The target is a SAM-dependent methyltransferase from Gammaproteobacteria: MSARIGDNSAAQRNKEPIFDALVEHLAHARDVLEVGAGDATHARYAVERLPHCVWQSSEAPGHYRRLVAALADRSEQNLPRPLALDVRAAWPAGPYDAVFGANVAHIMDWTAVEALFSGAARVLRPAGRLCLYGPFLRRGKPPETGNAAFDAALRDRDPAMGLREIEALDALGEPLCLSRVADIAMPSDNRLLIWQKAADR

The starting design is a 76-residue minibinder: MTIKELVELLVDEIREEDLEEESFKKKFAKYFAKRGGLQGAPTDDEDNVIKKFNDDKDVFEELLKLAKKIYKKRKQ

Modelled complex:
Amino acid sequence: MSARIGDNSAAQRNKEPIFDALVEHLAHARDVLEVGAGDATHARYAVERLPHCVWQSSEAPGHYRRLVAALADRSEQNLPRPLALDVRAAWPAGPYDAVFGANVAHIMDWTAVEALFSGAARVLRPAGRLCLYGPFLRRGKPPETGNAAFDAALRDRDPAMGLREIEALDALGEPLCLSRVADIAMPSDNRLLIWQKAADR
Amino acid sequence: MTIKELVELLVDEIREEDLEEESFKKKFAKYFAKRGGLQGAPTDDEDNVIKKFNDDKDVFEELLKLAKKIYKKRKQ
């Protein structure tokens, strides 16, 4: 949806602030799984900004060929070939230190959001992190005017889509031992939300 | 009200030349902010809507297609 672009794609505009934050919050991460990698803009940028990470991109089967094509000219050992990943189906075995997704939670239905959290919890190491970037809602607070317009347009396109409440996502994480550890303000009234899987004692 | 109903009202206030991307974006953003969205109080924060439109053009392009369809139907 938002990856429809030339030189002004959403991913090109948001990669710098996202990775400014990820450099800090994934400083010790080695294995990262990206869900919904789109045209690979973030995956390519990760080679530059997080050279210590092996960045495993993935996309839903219907978008997988486009992602493969976007990375066809790359051979870096820390940028392996993409995976097809339907969040409701089998996940790669892992383990991973982080799972990252940009602009995915508002364009999938709620059962897919549940599957995203469940799958991430299964493949993350203890103390591993789930990182989601995008617009979100906060319970009891009106959204910014632009986010309100975007949410309304999404719901008109598909009533199962829409901006998700941070509190509802936190509640999904609780039984999965994923606790929210960060809520970082981003440009355009977006957020980077980070949950951490419980550590071993 | 729904976003479709809001677009229907907007079409009553614009001209055919406003049915191109840049003009529609500005008219929609102003109209949406001025009416308080679908459920809020009026704001003058149309720039915030324009920024979101630019960041997520595919979703808003569907609204432009709807506006064009409504306008064409009224001409018949």

The site centres on a helical stretch of the target from Thr145 to Arg157, where Phe150 and several alanines offer a nonpolar surface. Nearby lie the target's polar Arg13, Asn103, Ser188, Asp189 and Asn190.

Every structure and every verdict on binding here is computed, not measured. Each round changes the template, meaning the best binder so far, and is judged against it.

## Round 1: Leu63

Does changing leucine 63 to alanine affect binding? It seems to: predicted binding weakens. Leu63, in the binder's fourth helix, rests against the target's Ala153. Alanine probably cannot reach that far, though the variant has no reliable pose to confirm this.

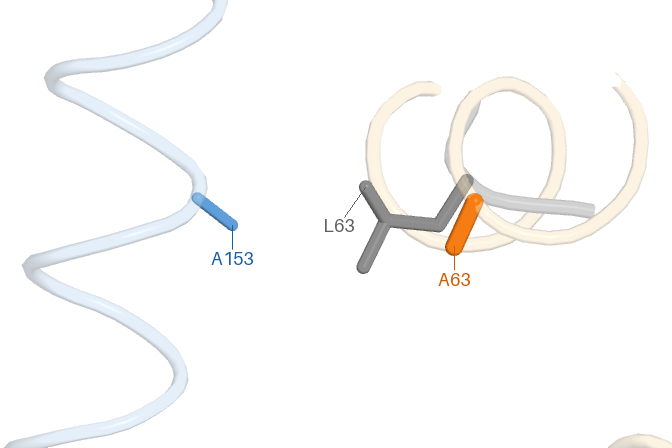
Leucine 63 to alanine beside the target's Ala153, with the old side chain gray, the new one orange and the target blue. The close-ups each come from a single predicted structure, whose polar contacts are dashed; a bond that most other predictions lack is treated as absent in the text.

## Round 2: Phe32

If only improvements are worth keeping, does phenylalanine 32 to arginine qualify? It doesn't; predicted binding falls sharply. From the second helix, Phe32 covers the target's Thr145, Ala148 and Ala149. The variant's placement is uncertain, but a charged group seems ill suited to this largely nonpolar patch.

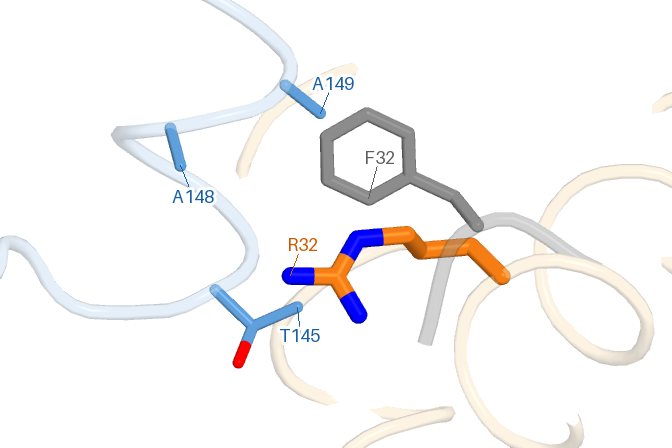
Phenylalanine 32 to arginine, overlaid on the template's pose, near the target's Thr145, Ala148 and Ala149.

## Round 3: Lys52

What happens on changing lysine 52 to alanine? Predicted binding decreases greatly. Lys52, in the third helix, lies along the target's Gly146 and Phe150 and hydrogen-bonds to Asn147, Asn190 and the backbone of Ser188. Alanine has neither the reach nor the amino group, which may explain why no dependable pose emerges.

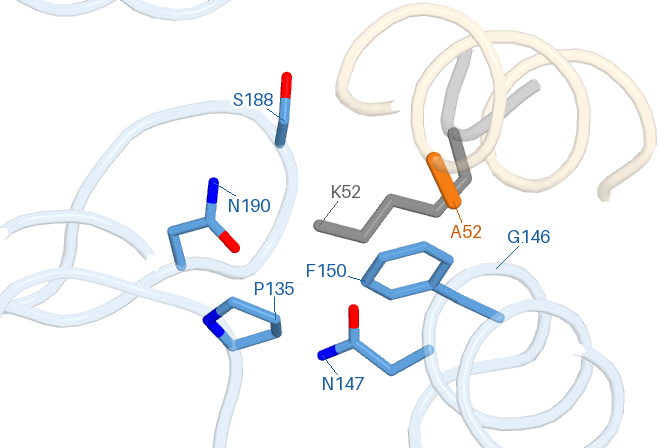
Lysine 52 to alanine among the target's Asn147, Phe150, Ser188 and Asn190.

## Round 4: Asn48

Does asparagine 48 to serine make a difference? It seems to: predicted binding improves greatly, and this variant becomes the template. Asn48, in the third helix, hydrogen-bonds to the target's Asp189 and Gly146 backbone. Serine keeps only the backbone bond, while the binder's Thr43 gains a hydrogen bond to the target's Thr145. The smaller side chain may let the neighbouring loop settle against the target.

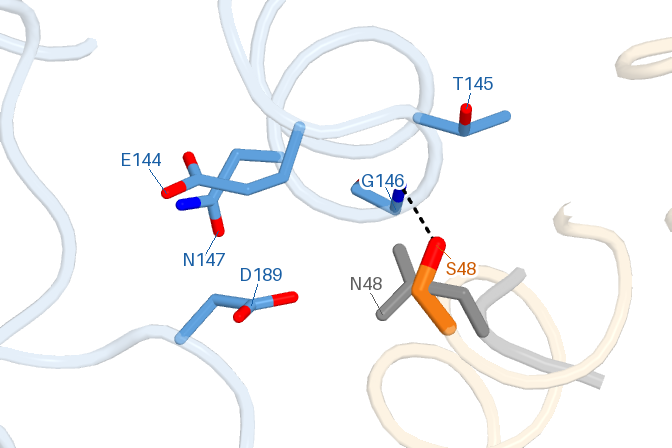
Asparagine 48 to serine near the target's Thr145, Gly146 and Asp189.

## Round 5: Leu38 and Val49

Do leucine 38 to proline and valine 49 to phenylalanine together earn a place? They don't; predicted binding drops steeply. Leu38, in a loop, touches the target's Ala152, and Val49, in the third helix, fits against its Thr145, Gly146 and Ala149. Proline might distort the loop and phenylalanine might crowd the surface, but the pose is uncertain and their effects cannot be separated.

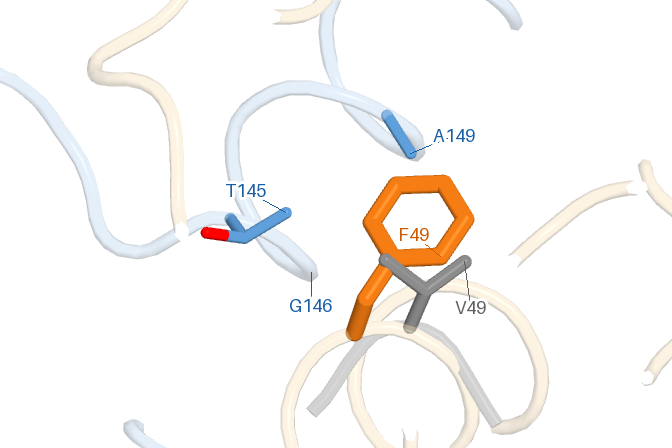
Valine 49 to phenylalanine, overlaid on the template's pose, by the target's Thr145, Gly146 and Ala149.

## Round 6: Ala33

What follows from changing alanine 33 to histidine? Predicted binding decreases greatly. Ala33, in the second helix, only grazes the target's Thr145, so lost contact explains little. There may be no room for a ring, although the variant cannot be placed reliably.

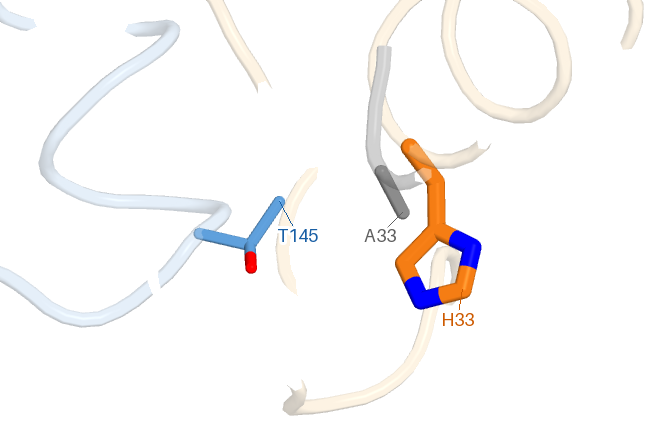
Alanine 33 to histidine beside the target's Thr145.

## Round 7: Val49

Does valine 49 to leucine alter binding? It seems to: predicted binding weakens. Leucine keeps the target's Thr145 but loses Gly146 and Ala149, and the binder shifts. Its Phe32 leaves the target's Ala148 and Ala149, its Ile3 moves onto them from Asp156, and its Lys52 gains packing against the target's Ser188. The longer side chain apparently disturbs a close fit.

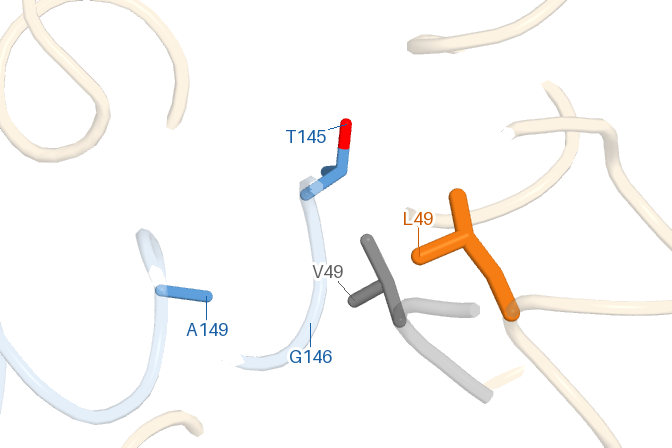
Valine 49 to leucine by the target's Thr145, Gly146 and Ala149.

## Round 8: Lys52 and Phe60

Is lysine 52 to asparagine, with phenylalanine 60 to arginine, worth keeping? It isn't; predicted binding falls far, with no trustworthy pose. Asparagine is probably too short for lysine's hydrogen bonds, while arginine puts a charge where the fourth helix's Phe60 meets the target's Phe150. Either or both could be responsible.

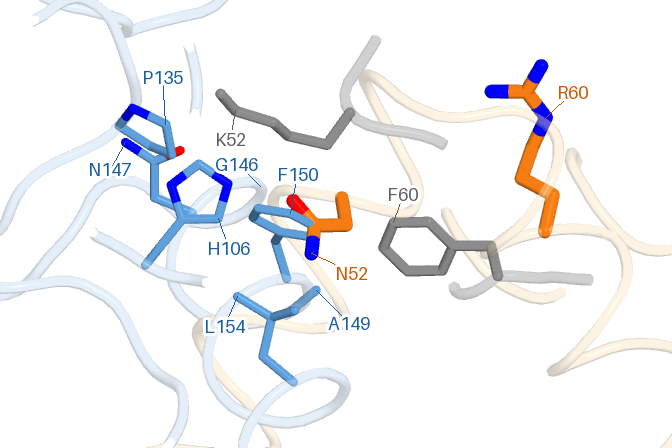
Lysine 52 to asparagine and phenylalanine 60 to arginine, overlaid on the template's pose, around the target's Asn147 and Phe150.

## Round 9: Glu62

What happens with glutamate 62 to aspartate? Predicted binding increases, and Asp62 joins the template. This fourth-helix position stops packing against the target's Arg157 but keeps the salt bridge, and the backbone of the binder's Asp58 gains a hydrogen bond to that arginine. The shorter acid may hold Arg157 nearer the helix.

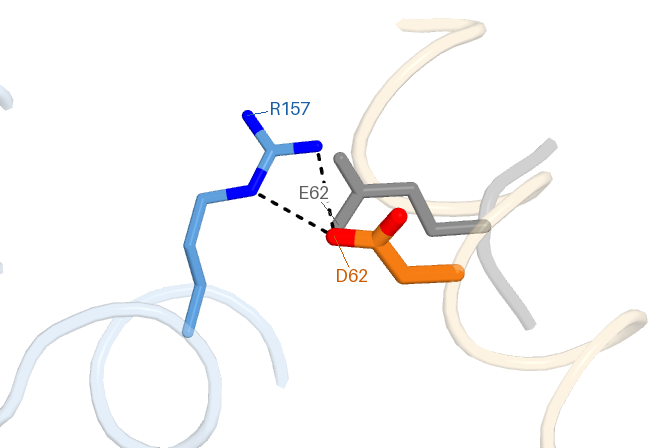
Glutamate 62 to aspartate beside the target's Arg157.

## Round 10: Ser48

Does serine 48 to histidine affect binding? It seems to: predicted binding weakens greatly. Serine hydrogen-bonds to the target's Gly146 backbone, whereas the variant has no clear placement. With serine also ahead of asparagine, space here is probably tight.

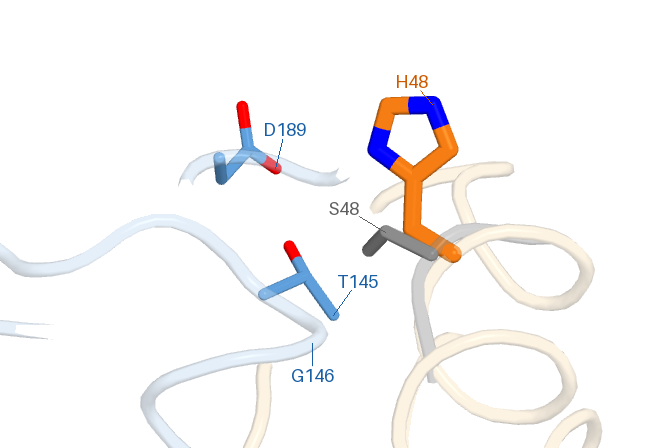
Serine 48 to histidine near the target's Thr145, Gly146 and Asp189.

## Round 11: Lys52

Does lysine 52 to histidine qualify as an improvement? It doesn't; predicted binding goes down sharply. Histidine still touches the target's Gly146 and Phe150 and bonds to Asn147, but loses the bonds to Asn190 and the Ser188 backbone. The binder's Thr43 and Asp58 also lose their hydrogen bonds, while its Lys51 picks up the target's Ser188. Lysine's reach and charged tip appear hard to replace.

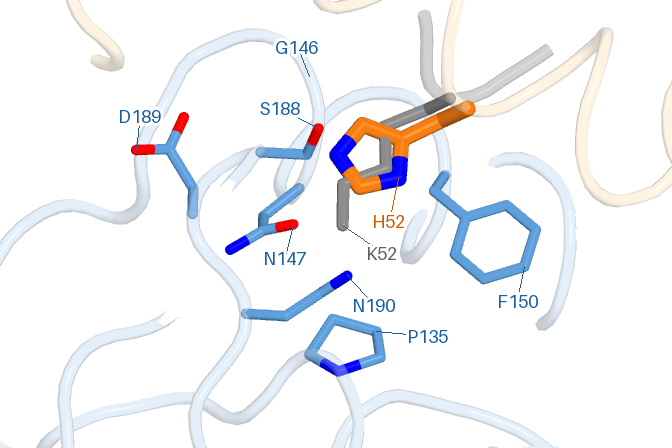
Lysine 52 to histidine among the target's Asn147, Phe150, Ser188 and Asn190.

## Round 12: Lys52 and Asp58

What comes of pairing lysine 52 to leucine with aspartate 58 to isoleucine? Predicted binding decreases greatly, leaving the pose unresolved. Leucine's side chain cannot make lysine's hydrogen bonds, and isoleucine removes a fourth-helix acid near the target's Arg157. Losing lysine could suffice, so the effect of Ile58 is unknown.

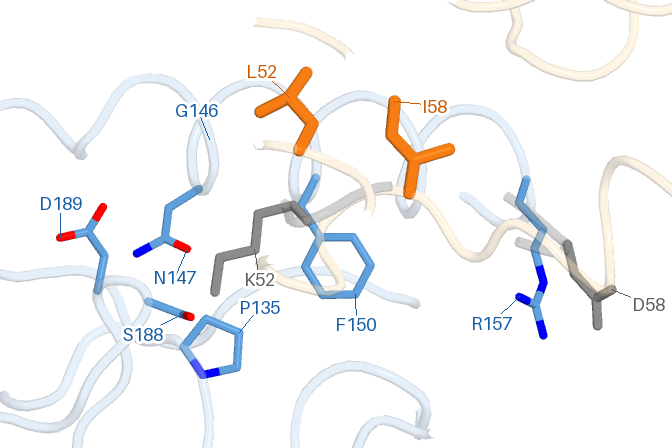
Lysine 52 to leucine and aspartate 58 to isoleucine, with the target's Asn147, Phe150 and Arg157.

## Round 13: Thr43

Does threonine 43 to isoleucine matter? It seems to: predicted binding is much weaker. The binder's loop residue Thr43 hydrogen-bonds to the target's Thr145, while isoleucine merely rests against it. Both side chains are branched, so the missing hydroxyl is the likely cause.

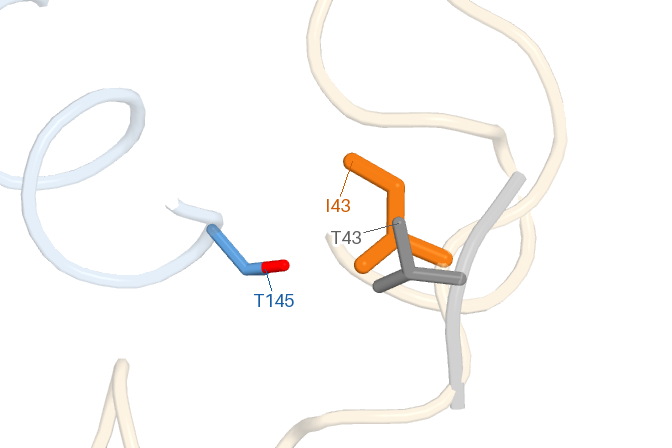
Threonine 43 to isoleucine beside the target's Thr145.

## Round 14: Asp45 and Lys52

Does aspartate 45 to histidine, with lysine 52 to serine, make the cut? It doesn't; predicted binding drops heavily, and no convincing pose appears. Replacing the loop's Asp45 could ease repulsion from the target's Asp189, but serine probably cannot span lysine's contacts. The pairing hides whatever His45 does alone.

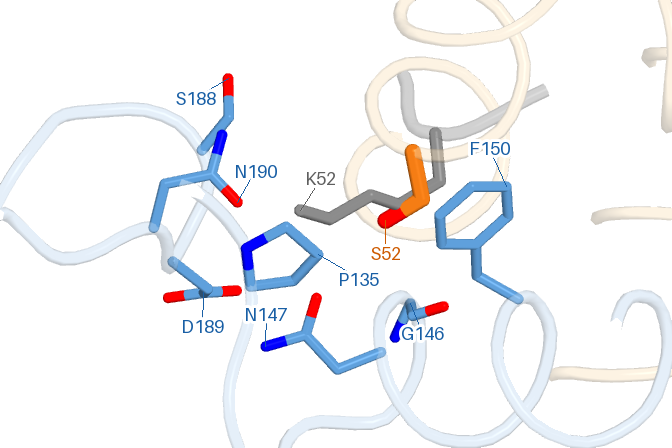
Lysine 52 to serine among the target's Asn147, Phe150, Ser188 and Asn190.

## Round 15: Lys57 and Glu61

What happens with lysine 57 to proline plus glutamate 61 to glutamine? Predicted binding increases, and both replacements enter the template. Neither fourth-helix position touches the target consistently, before or after, so contacts do not explain the gain. Proline may steady the start of the helix, but neither replacement is tested alone.

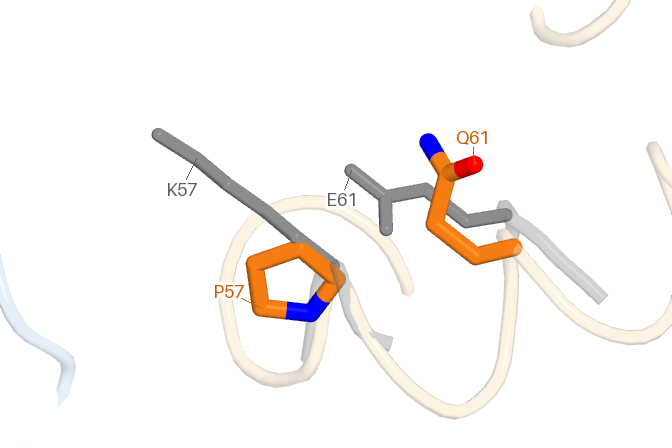
Lysine 57 to proline and glutamate 61 to glutamine, with no target residue close enough to draw.

## Round 16: Phe32

Does phenylalanine 32 to glutamine change binding? It seems to: predicted binding weakens greatly. Glutamine hydrogen-bonds to the target's Thr145 backbone and touches Ala149, but gives up the ring's packing against Thr145 and Ala148. As with arginine, a polar group seems a poor exchange for broad nonpolar coverage.

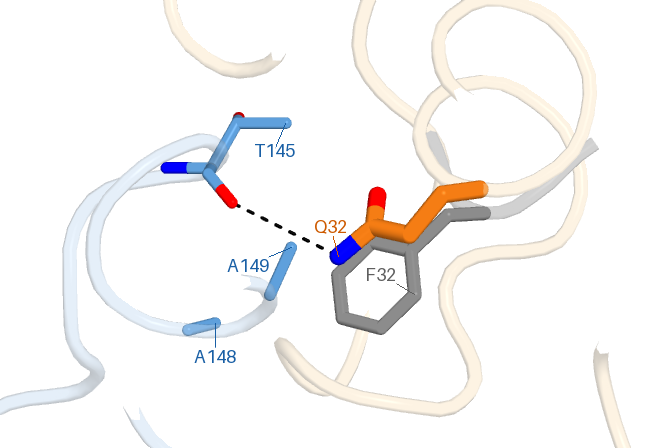
Phenylalanine 32 to glutamine near the target's Thr145, Ala148 and Ala149.

## Round 17: Asp56

Does aspartate 56 to tyrosine earn a place? It does; predicted binding goes up, and Tyr56 joins the template. This loop position still touches the target's Phe150, and now also lies against Asn103 and hydrogen-bonds to Asn103 and Asn190. A ring tipped with a hydroxyl seems to suit that mixed surface.

Elsewhere, the binder's Asp55 bonds to the target's Ser188, its Asp58 forms a salt bridge with Arg157, and its Lys52 packs against Asn147. The binder's Asp45 no longer sits by the target's like-charged Asp189, and its Ile3 loses touch with Ala153.

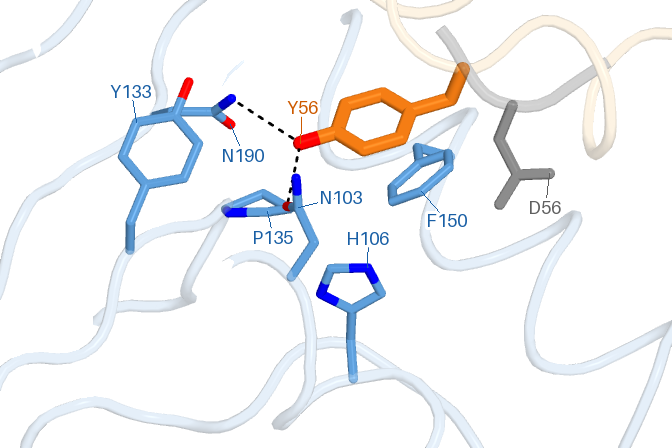
Aspartate 56 to tyrosine among the target's Asn103, Phe150 and Asn190.

## Round 18: Leu63

What does leucine 63 to phenylalanine do? Predicted binding decreases. The ring still meets the target's Ala153, but the binder's Leu38 and Phe53 lose the target's Ala152 and Phe150 respectively, and its Asp58 loses the backbone bond to Arg157. Since alanine also falls short, leucine's intermediate size seems to fit best.

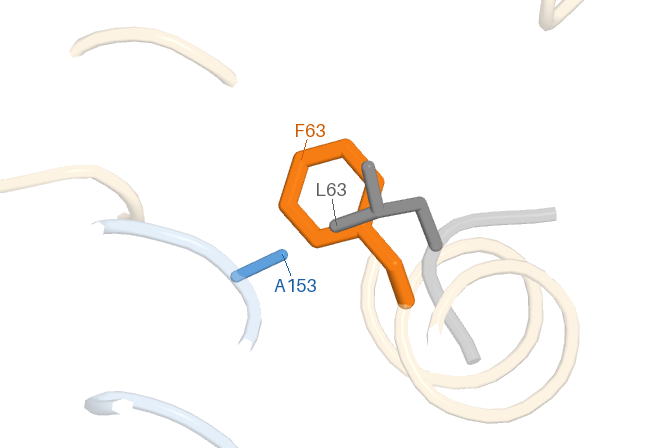
Leucine 63 to phenylalanine beside the target's Ala153.

## What the predictions favor

The best design comes from round 17 and carries Ser48, Tyr56, Pro57, Gln61 and Asp62. It is predicted to bind far better than the start: MTIKELVELLVDEIREEDLEEESFKKKFAKYFAKRGGLQGAPTDDEDSVIKKFNDYPDVFQDLLKLAKKIYKKRKQ

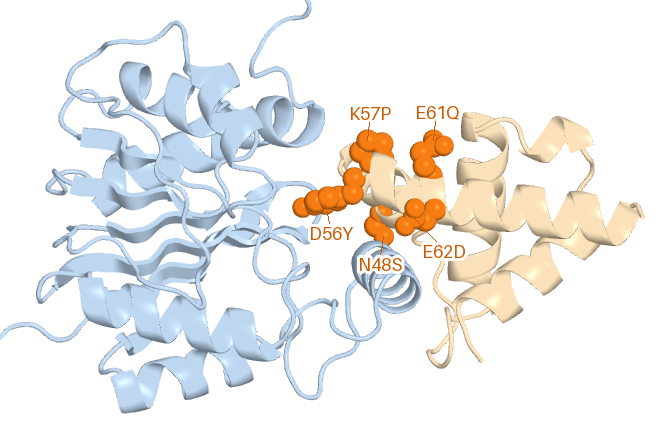
The final complex, with the target pale blue, the binder pale orange and side chains that differ from the start as orange spheres.

Along the target's alanine-rich helix, the predictions favor closely fitted nonpolar side chains on the binder: an aromatic ring at 32, compact valine at 49 and leucine at 63. Beside the target's Thr145 and Gly146, they favor small hydrogen-bonding residues, the binder's Thr43 and Ser48.

Around the target's Phe150 and Asn190, the binder's Lys52 and Tyr56 combine packing with hydrogen bonds, and every variant lacking that lysine is predicted to bind far worse. Acids on the binder face the target's arginines, Asp55 at Arg13 and Asp58 and Asp62 at Arg157. Its Pro57 and Gln61 are supported only as a pair.

The predictions argue against extra bulk at binder positions 33, 48, 49 and 63, polar replacements at 32, trimming Leu63 to alanine, and giving up either the hydroxyl of Thr43 or the long, charged side chain of Lys52.